The binder covers a patch of the target built from helices, loops and a strand edge, with arginines, histidines and aromatic residues exposed. The target is a DinB-like domain-containing protein from Leptonema illini, and the binder is an 82-residue minibinder. No measured binding data enter this page: structures and outcomes alike were computed.

Target sequence: MTANAADAFLHESVVNIEGARDHILHCLSQLRDEQAWWRPFDEANSIANILLHLCGNMTQWIIAPLTGQPDMRRRAEEFARRDATSLTELRDRFVSVTEEAVAILRAFDSGRLLDALRVQGYEVSVMGALYNSISHLRGHEQEIVYVTRLQLQGAYRDYVPVIVRL

Starting binder: REVTEEEFIRLKLRPENADIFRDFLRAYDREIGEELAREYERLVRDGDEDGFRRLLQRLSRDDDYNPGLAYRTNLRRIERRR

The predicted pose of the binder on its target:
């Protein structure tokens, strides 16, 4: 039960991260490695690059600032890789990052949501950082869904989330 | 208080404000931020507005670059200097 707006925001943040994670995992379960690294043209991102990017963004915007951990993100590697890592390894990394972010948010003191942060050069509140990182995650979730459907066409299995987990 | 895109571009090209956006660029990306900062500083020295617009165009294509957050962050830093 959510007692106030700050608690509600943290709850919805968790719901949205978990929802995006589950939808993305559904897509990945249907792909071969070469499909995960496929790019429609040289300047476009593959699903694999998007996953690496999501891991880096959530680490930099949620995990590091809320835990006091140093930012170890290496953005150039997120976009330069073409076939270096298996889809299984990328999925496991993505699950690990999202599970850590969720655990942090579940334990987070909602009274600190308006605390000031400096993330990637920006000045934001904790709430602002969460809002931006989660919106970014959901945007890329739909991008992954679209590219997955483009590659699989009629073979794509629709996502049917389990309602009881809502 | 809103500042137009043209006004914001000119504010960032003023030498007295150069350290603000330079430091933002360094913090934005650990690996290429120094190169971005050096390019920006050359643009400020030369008063090269067209070059700066091209730099902003490159940044706007980067997935992590949020023009609204950059605008608010850097404008507030410029305003606090007064």

The target's R73, R74 and R75 formed a positively charged loop, met in the starting model by the binder's acidic loop residues D29, E31, D62 and D64. Nearby, the binder's D63 hydrogen-bonded to the target's H53, H136 and H140. The binder's F24, Y28 and L69 packed around the target's Y122, while its R77 and R80 paired with the target's E123.

## Step 1: Y28R + E31D + N74I + R77A

Adding these four mutations to the binder was predicted to make binding weaker, so the start remained the running best. On helix 2, Y28 had packed on the target's Q120 and Y122; R28 kept the Y122 contact but came close to R75, a like charge. On helix 5, A77 lost R77's salt bridge with the target's E123. Loop residue D31 still met R74, and position 74 made no steady contact either way. The lost charge pairing probably hurt, though the shares cannot be separated.

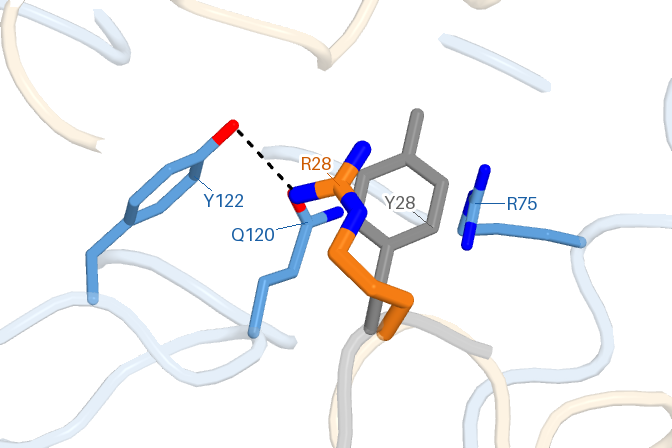
Close-up of Y28R, with the old side chain in gray, the new one in orange and the target's R75, Q120 and Y122 in blue. These views use one predicted model apiece and draw its polar contacts as dashes; the text goes by what most predictions agree on, which may be fewer bonds.

## Step 2: A27M + D63E + D64N + A70G

The predicted affinity conferred by this set trailed far behind that of the running best, which stayed in place. The model could not place the variant reliably, so there were no new contacts to compare. In the old pose, loop residue D64 bridged the target's R73 and R75, and D63 met its three histidines. A27 and A70, on helices 2 and 5, made only slight contact. Replacing D64's acid with a neutral amide plausibly cost charge pairing, but four mutations were mixed here.

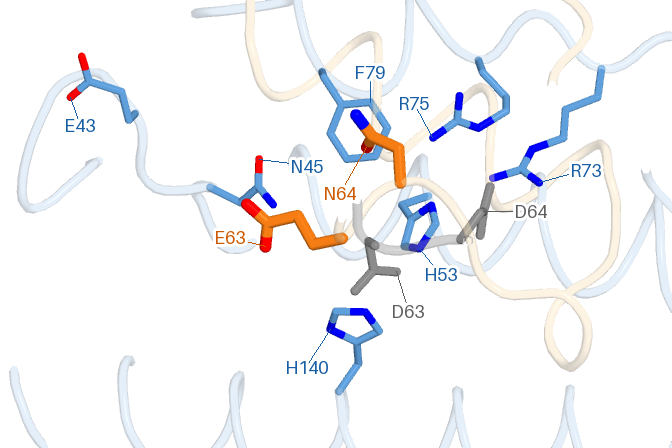
Close-up of D63E and D64N laid onto the earlier design's pose, near the target's H53, R73, R75 and H140.

## Step 3: F24V + Y65M + A70R

For this trio, the model expected binding to fall sharply, and the running best was kept. Again the predicted placement was too uncertain to read. F24, on helix 2, had packed on the target's G121 and Y122, whereas loop residue Y65 and helix 5's A70 had only grazed Y122. V24 is smaller and not aromatic, so it may have filled that contact less well; the bulky, charged R70 could equally have contributed.

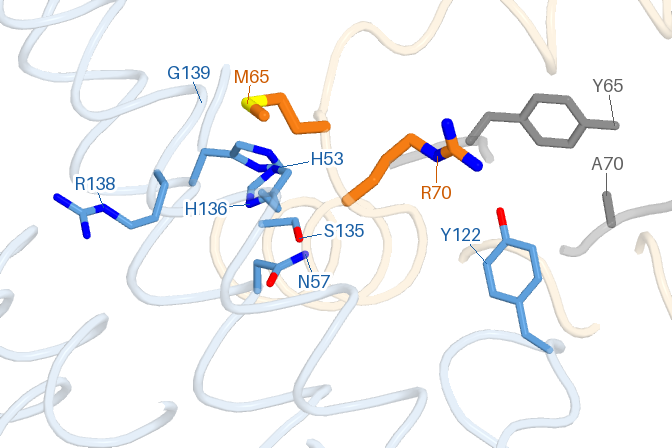
Close-up of Y65M and A70R laid onto the earlier design's pose, with the target's N57, Y122 and H136 among the residues drawn.

## Step 4: Y28R + D29F + T73E + R77A

Carrying these mutations, the binder was predicted to form a far weaker interaction with the target than the running best, which did not change. No dependable pose emerged. Before the change, D29 at the end of helix 2 had a salt bridge with the target's R75, and T73 on helix 5 contacted its Y122 and E123. F29 removed a negative charge facing an arginine, while E73 put one beside an acid. Both are plausible liabilities, alongside the changes at 28 and 77.

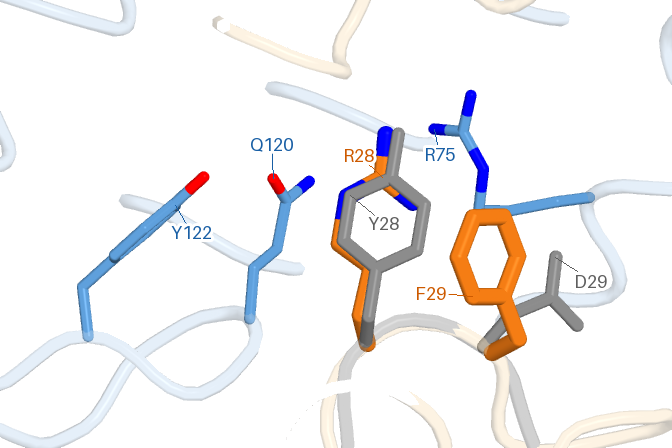
Close-up of Y28R and D29F, with the target's R75, Q120 and Y122.

## Step 5: D29P + R30D + N66S

Adding this loop trio was predicted to make binding far weaker, and the running best stood. P29 still touched the target's R75 but lost the salt bridge. D30 gave up R30's hydrogen bond to the backbone of D71 for one to the backbone of R75. S66 kept its own backbone's hydrogen bond to Y122 but lost the contact with N132. The unmutated Y28 also lost its contacts with Q120 and Y122. Loss of the charge pair at 29 probably mattered, without explaining the whole drop.

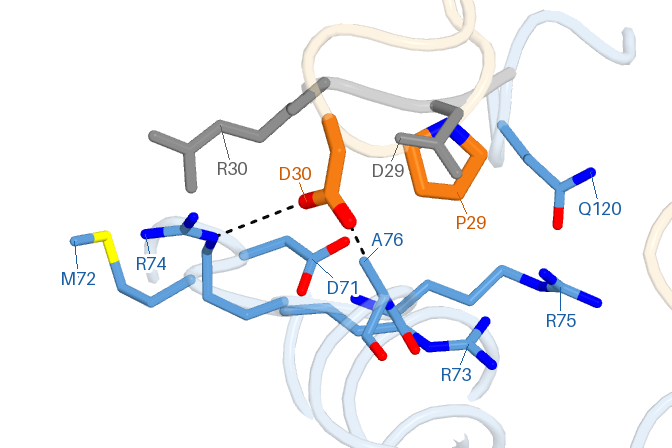
Close-up of D29P and R30D, with the target's D71, R74, R75 and A76 among the residues drawn.

## Step 6: D64E

The predicted affinity conferred by D64E exceeded that of the running best, and the mutation was carried forward. In its loop, E64 kept D64's salt bridges with the target's R73 and R75 and its hydrogen bonds to N57 and Q120, and also packed on H53. The longer acid probably reached more of the surface without giving up its charge. That outweighed some losses nearby, including N66's hydrogen bond to N132.

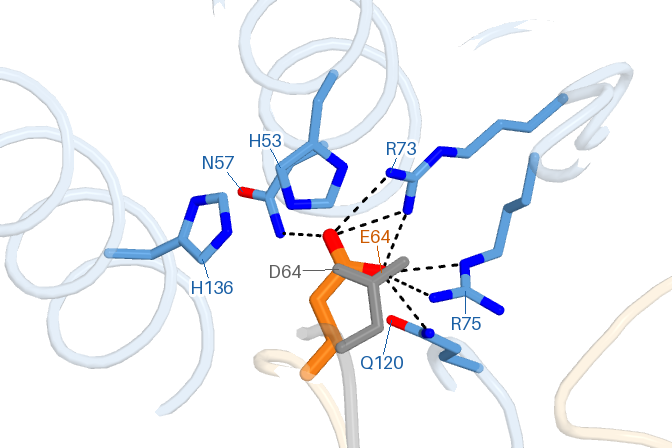
Close-up of D64E, with the target's H53, N57, R73, R75 and Q120 among the residues drawn.

## Step 7: Y28L + E31D + D63N + R76K

For this group, the model expected binding to fall a long way, so the D64E design remained the running best. L28 kept packing on the target's Y122 but lost Q120. N63 lost the hydrogen bond to H136, and K76 on helix 5 only brushed E123, where R76 had bonded to its backbone. D31 kept its salt bridge with R74. Losing the acid beside the histidines may have cost most, but nothing here isolates it.

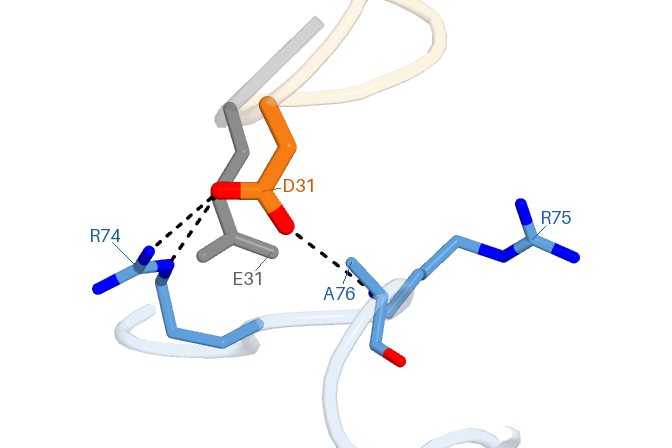
Close-up of E31D, with the target's R74, R75 and A76.

## Step 8: E64Q

Carrying E64Q, the binder was predicted to form a far weaker interaction with the target than the running best, which was retained. Q64 is close to E64 in size but neutral. It still packed on the target's H53 and R75 and gained a hydrogen bond to H136, yet the salt bridges with R73 and R75 were gone. With this single mutation, the missing negative charge is the likeliest reason.

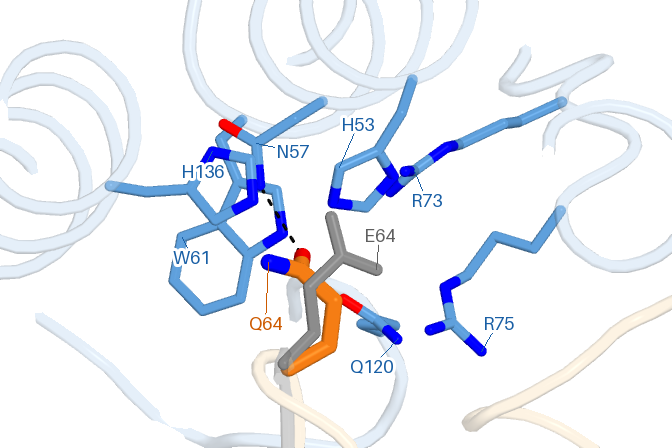
Close-up of E64Q, with the target's H53, R73, R75, Q120 and H136 among the residues drawn.

## Step 9: D63E

Adding D63E to the binder was predicted to make binding far weaker, and the running best held its place. D63 had hydrogen-bonded to the target's H53, H136 and H140 from its loop. E63 has the same charge but is longer, and the model found no trustworthy placement for the variant. The extra length was probably poorly accommodated among the histidines, unlike at neighboring position 64.

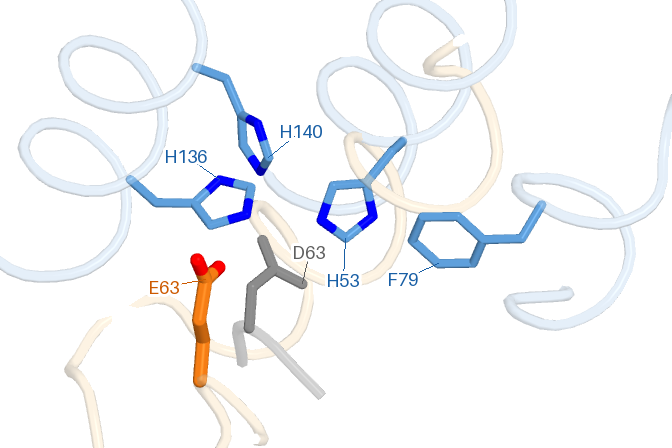
Close-up of D63E laid onto the earlier design's pose, with the target's H53, F79, H136 and H140.

## Step 10: E31L

The predicted affinity conferred by E31L roughly equaled that of the running best, so E31 was kept. L31 lost E31's salt bridge with the target's R74 and its hydrogen bonds to the backbone of R75 and A76. It packed instead on R74, A76 and E77. Greasy contact probably made up for the lost polar ones at this loop position.

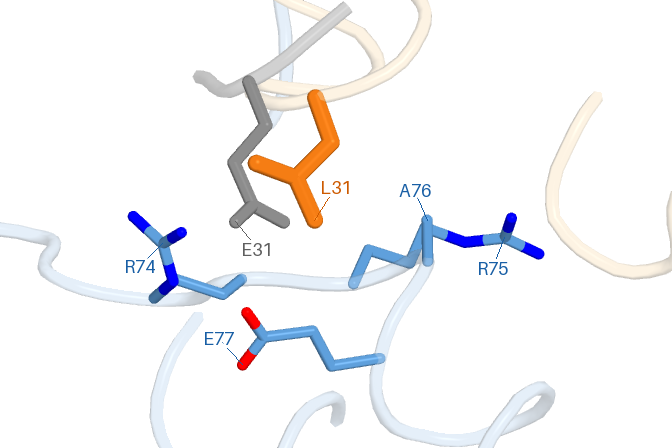
Close-up of E31L, with the target's R74, R75, A76 and E77.

## Step 11: T73S + R76K + R77V + R80K

For this helix 5 set, the model expected binding to fall, and the running best went unchanged. S73 kept T73's contacts with the target's Y122 and E123. V77 had no steady contact, however, and K76 and K80 merely skimmed E123. Weaker pairing with that acid is the probable reason, spread over three lost arginines.

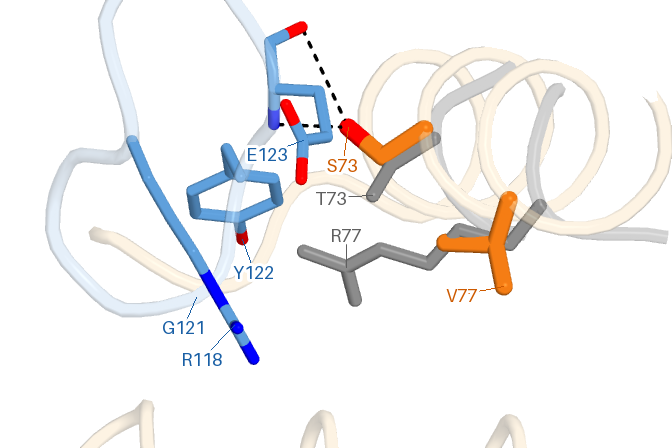
Close-up of T73S and R77V, with the target's R118, G121, Y122 and E123.

## Step 12: F24A + E31L + D63G

Carrying this trio, the binder was predicted to form a far weaker interaction with the target than the running best, which stayed. The variant's pose was unreliable. Since L31 alone had been neutral, suspicion falls on the other two: A24 removed an aromatic ring from the target's G121 and Y122, and G63 removed the acid from its histidines. Their shares remain unknown.

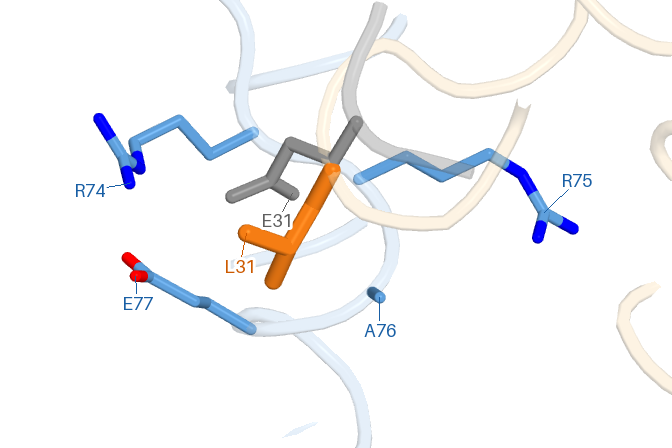
Close-up of E31L, with the target's R74, R75, A76 and E77.

## Step 13: K12A + E31D + N66K

Adding these three mutations was predicted to make binding tighter, and all were carried forward. D31 kept E31's salt bridge with the target's R74 and its hydrogen bonds to the backbone of R75 and A76. K66 kept its own backbone's hydrogen bond to Y122 and newly packed on N132. Position 12, on helix 1, had no steady contact before or after. K66's longer side chain may have helped, but the gain belongs to the set.

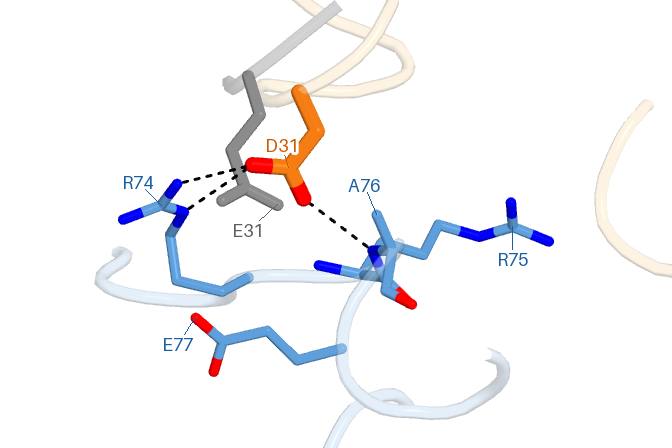
Close-up of E31D, with the target's R74, R75, A76 and E77.

## Step 14: D31S + L69A + R77Y

The predicted affinity conferred by this trio trailed that of the running best, so none was adopted. S31 lost the salt bridge with the target's R74. A69, on helix 5, still touched Y122 but no longer V124. Y77 hydrogen-bonded to R118 and E123 but could not replace R77's salt bridge with E123. Less charge pairing and a smaller greasy contact probably combined.

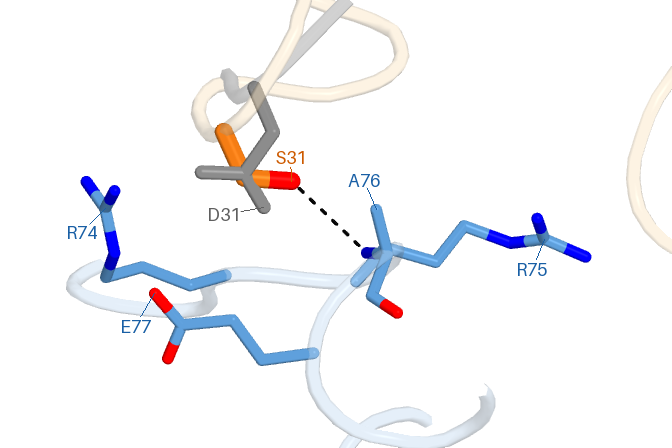
Close-up of D31S, with the target's R74, R75, A76 and E77.

## Step 15: Y28V + R30Q + E64F

For this trio, the model expected binding to fall steeply, and the running best was left as it was. F64 packed on the target's R75 but lost both salt bridges there and the contact with H53. Q30 barely met R73, losing R30's hydrogen bond to the backbone of D71. V28 kept Y122 but no longer packed on Q120. An uncharged ring in place of the acid at 64 was probably costly, though not provably the main cause.

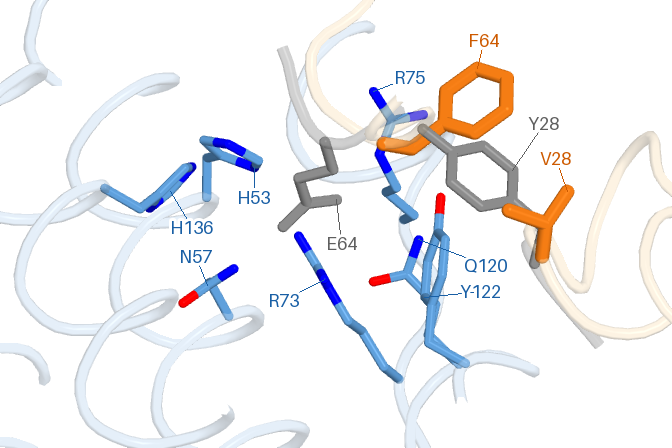
Close-up of Y28V and E64F, with the target's H53, R73, R75, Q120 and Y122 among the residues drawn.

## Step 16: E2R + L43M + Y65W + L69M

Carrying these four mutations, the binder was predicted to form a stronger interaction with the target than the running best, and all were carried forward. M69 kept L69's packing on the target's Y122 and V124 and added W61. W65 still only grazed Y122, while positions 2 and 43, on helices 1 and 3, had no steady contact. The wider reach of M69 is a plausible contributor, but no mutation was tested alone.

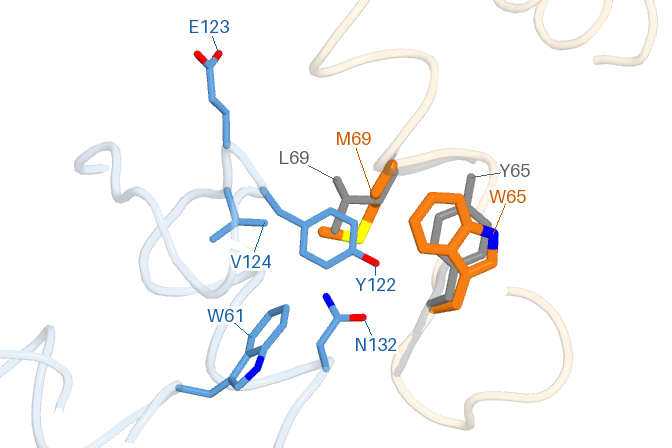
Close-up of Y65W and L69M, with the target's W61, Y122, V124 and N132 among the residues drawn.

## Step 17: D31G + D62S + E64D + R77Q

Adding this set was predicted to make binding far weaker, so it was not carried forward. D64 kept the salt bridges with the target's R73 and R75 but lost contact with H53 and N57. G31 barely touched R74, S62 exchanged a salt bridge with R75 for a hydrogen bond, and Q77 lost its salt bridge with E123. Reduced charge pairing at several positions probably added up.

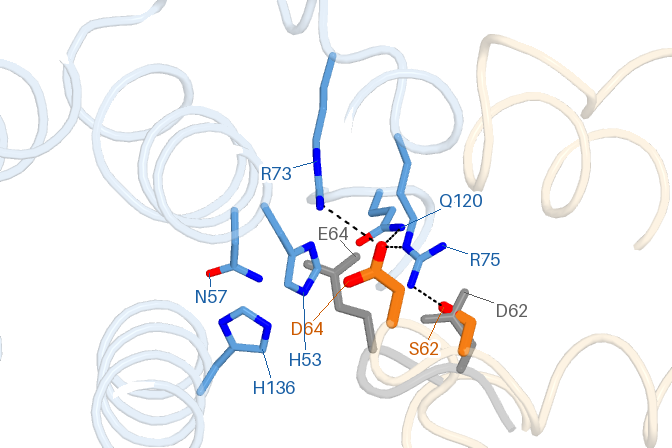
Close-up of D62S and E64D, with the target's H53, N57, R73, R75 and Q120 among the residues drawn.

The overall best was therefore the design from step 16, predicted to bind far more tightly than the start.

Final binder: RRVTEEEFIRLALRPENADIFRDFLRAYDRDIGEELAREYERMVRDGDEDGFRRLLQRLSRDDEWKPGMAYRTNLRRIERRR

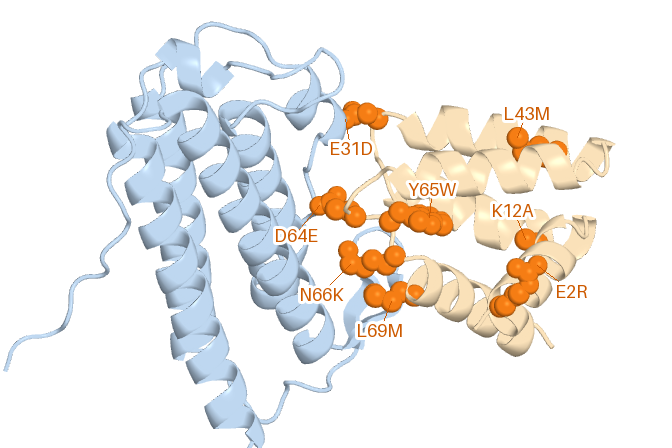
The whole final complex, with the target in pale blue, the binder in pale orange and the side chains that differ from the start as orange spheres.

## What this target wants from a binder

The predictions favor acids facing the target's arginine loop. The clearest case is position 64, where glutamate beat aspartate and glutamine in single mutations: it needs both the charge and the length. Position 63 favors aspartate beside the histidines; glutamate alone was far worse, and the asparagine and glycine sets also lost. D29 and D62 are best kept acidic, though their replacements were only tried in groups. Position 31 is more forgiving, since leucine matched glutamate and aspartate sits in the best design.

Around the target's Y122, the predictions favor keeping F24 and Y28 aromatic and a long, greasy side chain at 69, with methionine in the best design. On helix 5, R77 and R80 suit the target's E123; every set that replaced R77 lost. Lysine at 66 came with a gain, but not by itself. The changes to avoid are neutral residues at 64, a longer acid at 63 and, with less certainty, the loss of arginine at 77 or of the aromatic rings at 24 and 28.